A tryptophan sits on one helix of this binding site, with a methionine and a phenylalanine on another and a pair of arginines in a nearby loop. The site belongs to a bacterial DM2 domain-containing protein, the target of a 94-residue helical minibinder. Every structure and binding outcome here is computed, not measured.

Target sequence: MAAKNNALNKPVTLSSELENVVGKGPMTRAQVTSKVWEHIKANDLQDANDRRMINPDAKLGAVIGKDQISMFKMTAAVSKHLT

Starting binder: LRRAKRKAAKVLNKIIIQLTKLYNRTGDDLVEDLIFVAKEVASEPDGSGITARSAIMVWYILSDVMQKHAGHKKIMKKLEPLSDQLFDLSDELQ

Here is the predicted structure of the unmutated complex.
Amino acid sequence: MAAKNNALNKPVTLSSELENVVGKGPMTRAQVTSKVWEHIKANDLQDANDRRMINPDAKLGAVIGKDQISMFKMTAAVSKHLT
Amino acid sequence: LRRAKRKAAKVLNKIIIQLTKLYNRTGDDLVEDLIFVAKEVASEPDGSGITARSAIMVWYILSDVMQKHAGHKKIMKKLEPLSDQLFDLSDELQ
């Protein structure tokens, strides 16, 4: 089985703030993406009137800020917590 | 949800075209890897293998790539509506 997408399958180190949302790392970018999305759905963090907007809870807010943010901008904010 | 999957496959193929242009200009390994994943997700022409989970995964990583490479404005103008369509389709597939 050949390695195909090393950047996406390489484990990354997470900040402690992000670990509170997604679980202890290291983990891959794909795993982080999936777990952030699971947290958002489980806690109903999408805005009722605009599903592209996120209303953060306390845990996610430590990562992306407490104010409403577009899901698009959220992805960049989360990425800052990966090394 | 057969129609939504077919639309998602078409959108993903258009995204792949733009990402290929971006890779050619940047050499960014993340962009190359995203192209590979998007091709795997859209491997069936009718989109039968696409799920909400696979579509949102591609969309999320695409969003990061678009913000990293925002300076490539012509490519970003093409990607922006495609990204919006992919997100909407991922939501439909749930």
């Amino acid at each position: 089985m050949a390695a195909k997408n090393n950047a996406l399958n390489k484990p990354v180190t997470l900040s402690s703030e992000l670990e509170n949302v997604v679980g202890k790392g290291p983990m891959t970018r794909a795993q982080v993406t999936s777990k952030v999305w699971e947290h958002i759905k489980a806690n109903d963090l999408q805005d009722a009137n605009d599903r592209r907007m996120i209303n953060p809870d306390a845990k996610l807010g430590a990562v992306i800020g407490k104010d409403q943010i577009s899901m698009f901008k959220m992805t960049a904010a989360v990425s800052k917590h990966l090394t | 949800l057969r129609r939504a999957k077919r639309k998602a496959a078409k959108v993903l193929n258009k995204i792949i075209i733009q990402l290929t242009k971006l890779y050619n200009r940047t050499g960014d390994d993340l962009v190359e890897d995203l192209i590979f994943v998007a091709k795997e997700v859209a491997s069936e022409p009718d989109g039968s293998g696409i799920t909400a989970r696979s579509a949102i995964m591609v969309w999320y990583i695409l969003s990061d790539v678009m913000q990293k490479h925002a300076g490539h404005k012509k490519i970003m103008k093409k990607l922006e509506p495609l990204s919006d369509q992919l997100f909407d389709l991922s939501d439909e597939l749930q």

At the start, the binder's helix 3 lies across the target's W37, M71, F72 and T75. Helix 2 meets the target's A7 and L8, and helix 4 reaches its R51 and R52. Each trial modifies the template, meaning the best design so far, and is compared with it.

## Trial 1: D64Y

For the D64Y variant, the predicted result is a loss of binding relative to the template. Binder D64, on helix 3, forms a salt bridge with target R29 and a hydrogen bond to S79. With tyrosine there, the binder cannot be placed reliably, perhaps because of the lost charge or the added bulk.

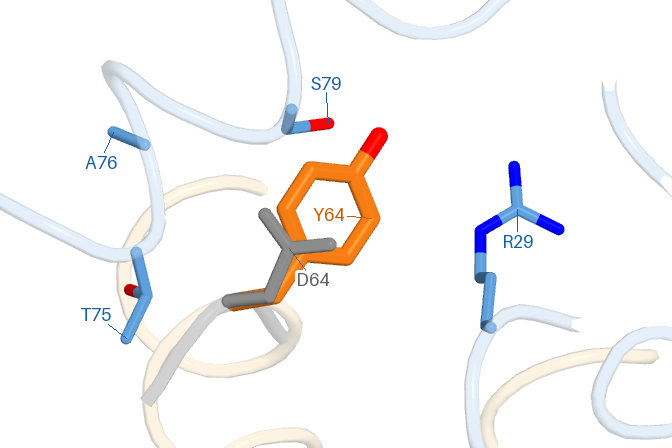
D64Y near target R29, T75 and S79, with the old side chain in gray, the new one in orange and target residues in blue. In every panel, a dashed line is a polar contact in that particular model; some don't hold up in repeat predictions, and the text doesn't count them.

## Trial 2: F36D/D64N

Making F36D/D64N in the binder leaves predicted binding about as it is. On helix 2, F36 has no lasting target contact, and D36 only grazes target N6. Neutral N64 gives up the target's R29 and S79 but rests against T75 and hydrogen-bonds to it. The substitutions could both be harmless or could offset each other, and the pair is not kept.

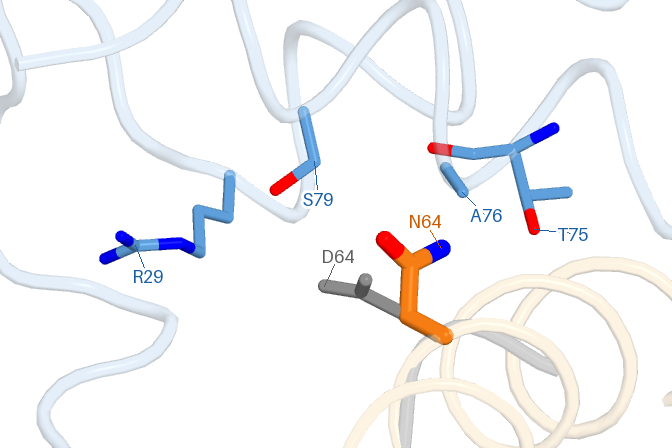
D64N beside target R29, T75 and S79.

## Trial 3: L30E/D88Q

In the L30E/D88Q variant, the binder's modelled hold on the target is weaker, and its placement is uncertain. In the template, L30 lies against target L8, while D88 pairs with target R52. Putting a charge beside a leucine could hurt, as could removing one beside an arginine, and this trial cannot separate the two.

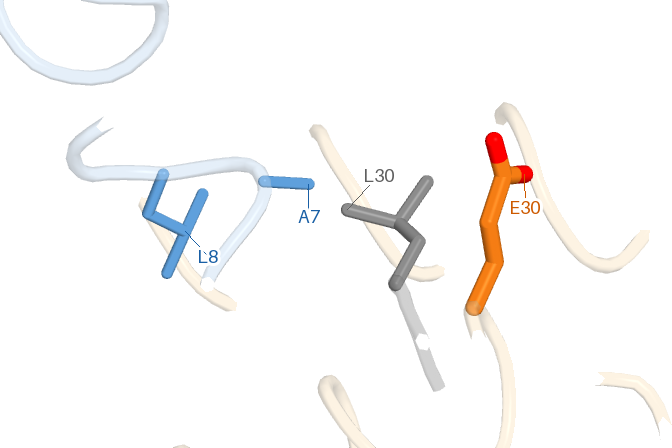
L30E next to target A7 and L8.

## Trial 4: Q94L

Computed binding for Q94L is essentially unaltered. The binder's last residue brushes target W37 and K41 as glutamine, and K41 and R51 as leucine. Such glancing contact probably buries too little surface to reward a hydrophobic side chain.

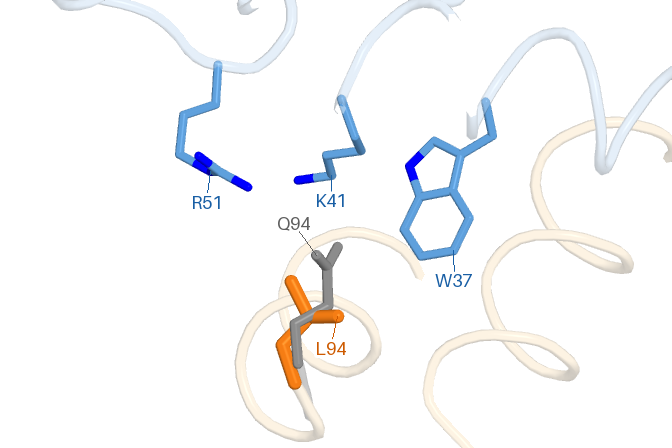
Q94L with target W37, K41 and R51.

## Trial 5: F36D

The F36D variant is predicted to bind better, and it becomes the template. Neither side chain touches the target consistently, so direct contacts do not explain the gain, although binder D64 adds a backbone hydrogen bond with target T75. In hindsight, D64N may have cancelled this benefit in trial 2.

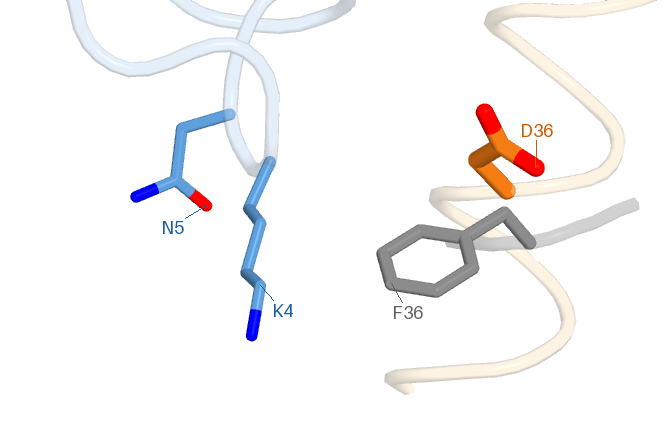
F36D near target K4 and N5.

## Trial 6: Y60L

For Y60L, the result is a large gain in predicted binding. Binder Y60, in the middle of helix 3, sits against target T33, M74 and T75. Leucine keeps both threonines and trades M74 for W37 and M71. Binder M57 also settles onto target T33 and S34, and binder D33 adds a hydrogen bond to the backbone of target L8, while binder V37 eases off L8.

The likely explanation is that a compact, nonpolar side chain fits this patch better than a long ring with a polar tip. Y60L is carried forward.

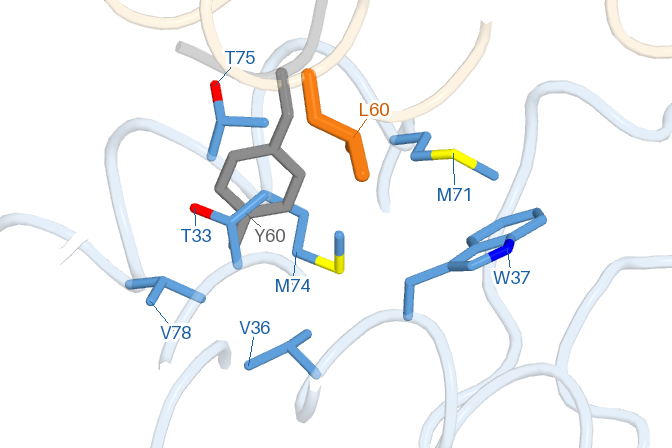
Y60L among target T33, W37, M71, M74 and T75.

## Trial 7: D91M

On helix 4, D91M leaves modelled binding much as it is. Aspartate both lies along target R51 and forms a salt bridge with it, whereas methionine keeps only the packing. Either that charge pair is worth little or methionine's nonpolar contact makes up for it. The template keeps D91.

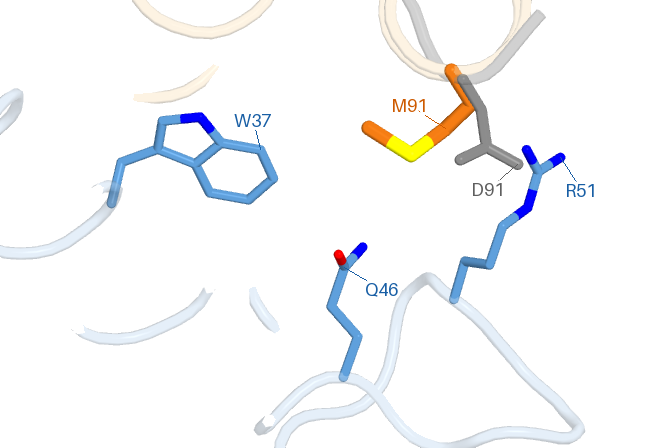
D91M beside target W37, Q46 and R51.

## Trial 8: D36Q/F87Q

In the D36Q/F87Q variant, the binder's predicted hold is far weaker, and no dependable arrangement of the complex emerges. Binder F87 normally nestles against target R51, R52 and M71, while D36 has no regular partner. Losing the aromatic ring is the more obvious suspect, but the pair also removes the aspartate that helped in trial 5.

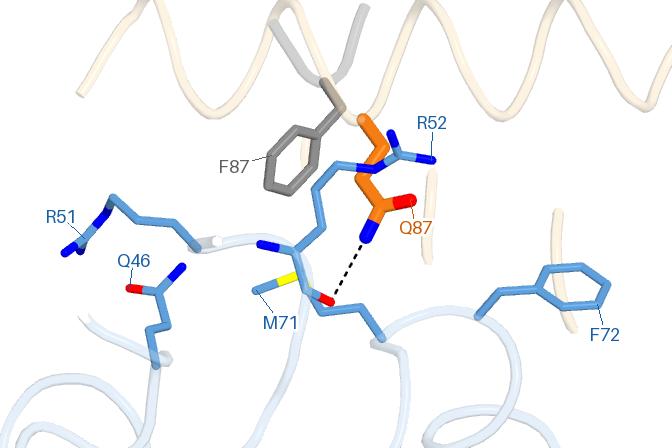
F87Q among target R51, R52, M71 and F72.

## Trial 9: Q94E

Computed binding for Q94E is about level with the template. The binder's terminal glutamine hydrogen-bonds to target K41, and glutamate makes salt bridges with K41 and R51 instead. At a chain end, competition from water and the cost of ordering flexible side chains may cancel that attraction. Q94 stays.

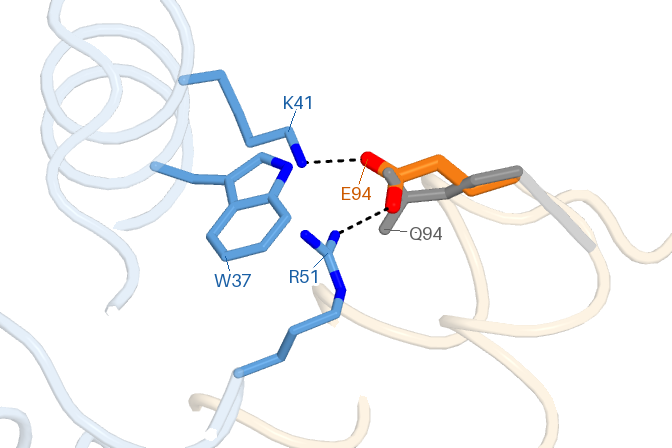
Q94E near target K41 and R51.

## Trial 10: V37K

The V37K variant is expected to bind about as well as the template, and it is not kept. Binder V37 by now only skims target L8, and lysine finds no lasting partner, so there is apparently little to lose.

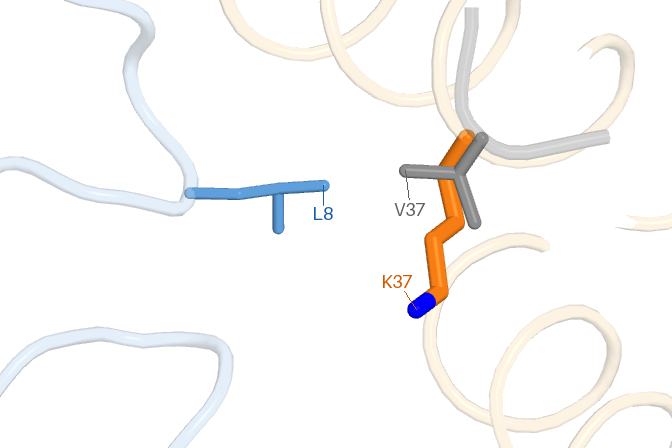
Binder substitution V37K beside target L8.

## Trial 11: L30V/D33A

For L30V/D33A, the prediction is a gain in binding, and both substitutions join the template. Binder L30 rests on target A7 and L8, which valine scarcely reaches. Binder D33 lies against target N6, A7 and L8 and hydrogen-bonds to the backbone of the latter two, while alanine keeps just the packing on N6 and L8.

Thinner contacts do not explain an improvement. Alanine may stabilize helix 2 or avoid partly burying a charge, but neither substitution is tested alone.

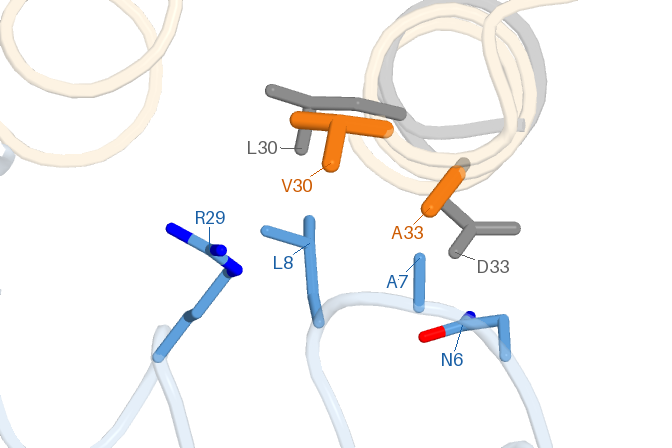
L30V and D33A alongside target N6, A7, L8 and R29.

## Trial 12: M57Y/L60H

On helix 3, M57Y/L60H greatly weakens predicted binding. Binder position 57 shifts from target T33 and S34 to R29, A30 and T33. At binder position 60, histidine keeps target T33 and T75 but loses W37 and M71. Elsewhere, binder W59 gains contact with target T75 and binder Q67 leaves target A76, among other shifts.

Histidine misses the same hydrophobic residues that Y60 did, which suggests that polar rings suit this spot poorly, though M57Y may share the blame.

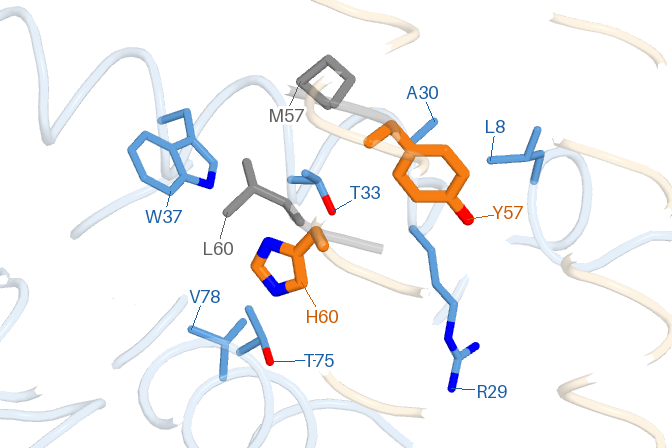
M57Y and L60H with target R29, A30, T33, W37 and T75.

## Trial 13: Q94E

With Q94E on the current template, the binder's modelled hold is practically unchanged. Glutamine here hydrogen-bonds to target R51, and glutamate again pairs with K41 and R51. As in trial 9, these peripheral salt bridges bring no clear benefit and are not carried forward.

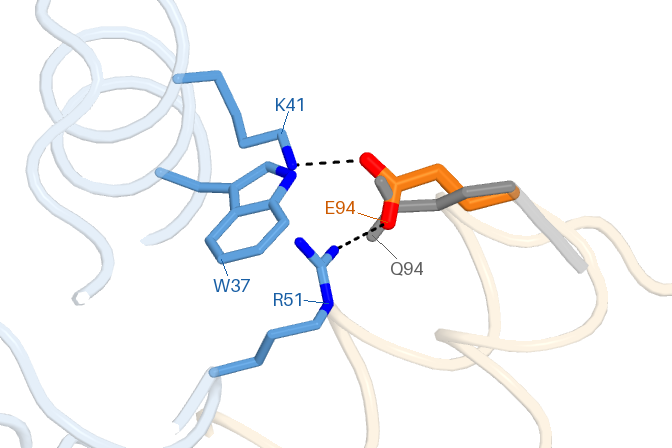
Q94E with target W37, K41 and R51.

## Trial 14: M66Y

Computed binding for M66Y is much weaker. Binder M66 leans on target F72, and with tyrosine the model cannot settle on a bound position. A flexible methionine can mould itself to an aromatic ring, whereas a broad, rigid tyrosine may crowd it.

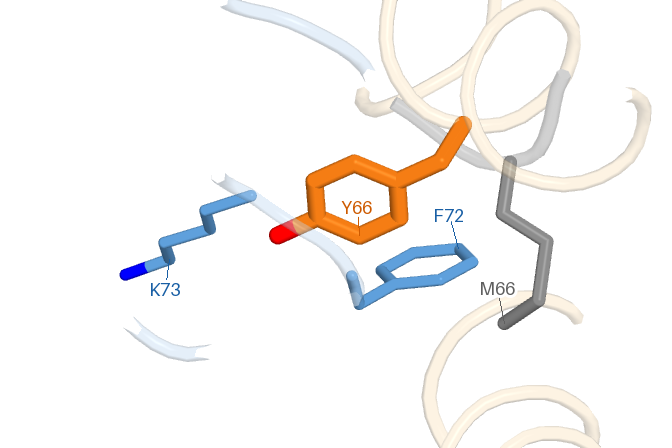
M66Y next to target F72 and K73.

## Trial 15: R53P

The R53P variant is predicted to bind worse. Binder R53 hydrogen-bonds to target S34 and forms a salt bridge with E38. Proline does neither and, lacking a backbone NH, may also disturb helix 3. New packing between binder V30 and target A7 does not appear to compensate.

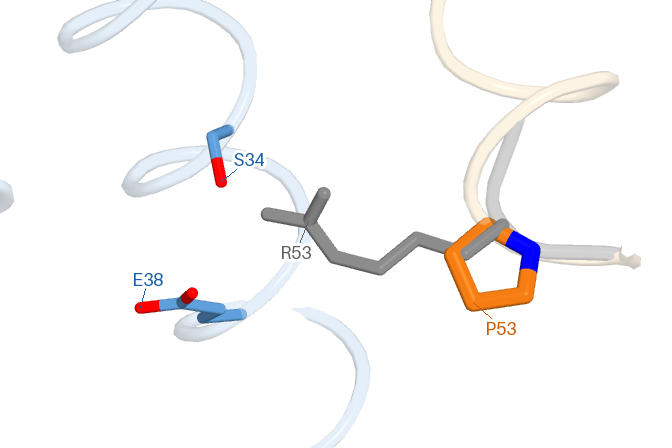
R53P beside target S34 and E38.

## Trial 16: D29P

For D29P, predicted binding is on a par with the template, which keeps D29. Both side chains rest against target A7. Unlike in trial 15, proline preserves the existing contact, which may be why it is tolerated.

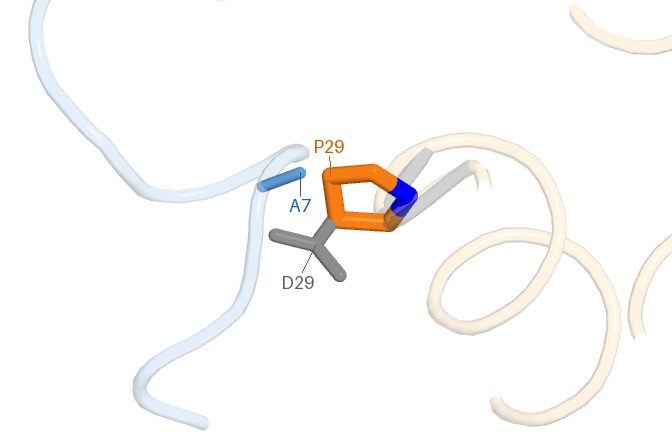
D29P next to target A7.

## The best design

The top-ranked design carries L30V/D33A/F36D/Y60L. It is predicted to bind far better than the start, and its interface is modelled with confidence. In this complex, binder D36 forms a salt bridge with target K4, a contact not seen in trial 5.

Final binder: LRRAKRKAAKVLNKIIIQLTKLYNRTGDDVVEALIDVAKEVASEPDGSGITARSAIMVWLILSDVMQKHAGHKKIMKKLEPLSDQLFDLSDELQ

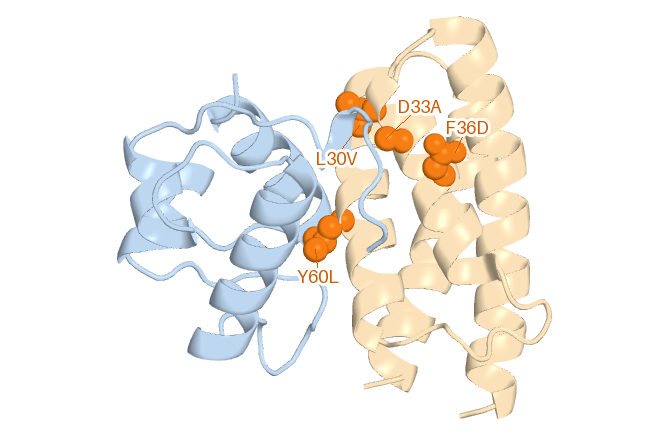
The final complex, with the target in pale blue, the binder in pale orange and side chains that differ from the start as orange spheres.

## What this target wants

The predictions favor a nonpolar face on helix 3, with the binder's I56, W59, L60 and M66 covering the target's W37, M71 and F72. The clearest preferences are leucine at 60 and methionine at 66, each far ahead of tyrosine. Binder F87 extends this surface toward the target's arginine loop and probably should stay hydrophobic, although it is only changed as part of a pair.

Around that core, the predictions favor binder R53 facing target S34 and E38, and binder D64 facing target T75 and S79. On helix 2, they prefer aspartate to phenylalanine at 36, along with the smaller V30/A33 combination near target L8.

The changes to avoid are bulky polar rings at binder positions 60, 64 and 66, and proline at 53. Salt bridges from positions 91 and 94 can come and go with little predicted effect.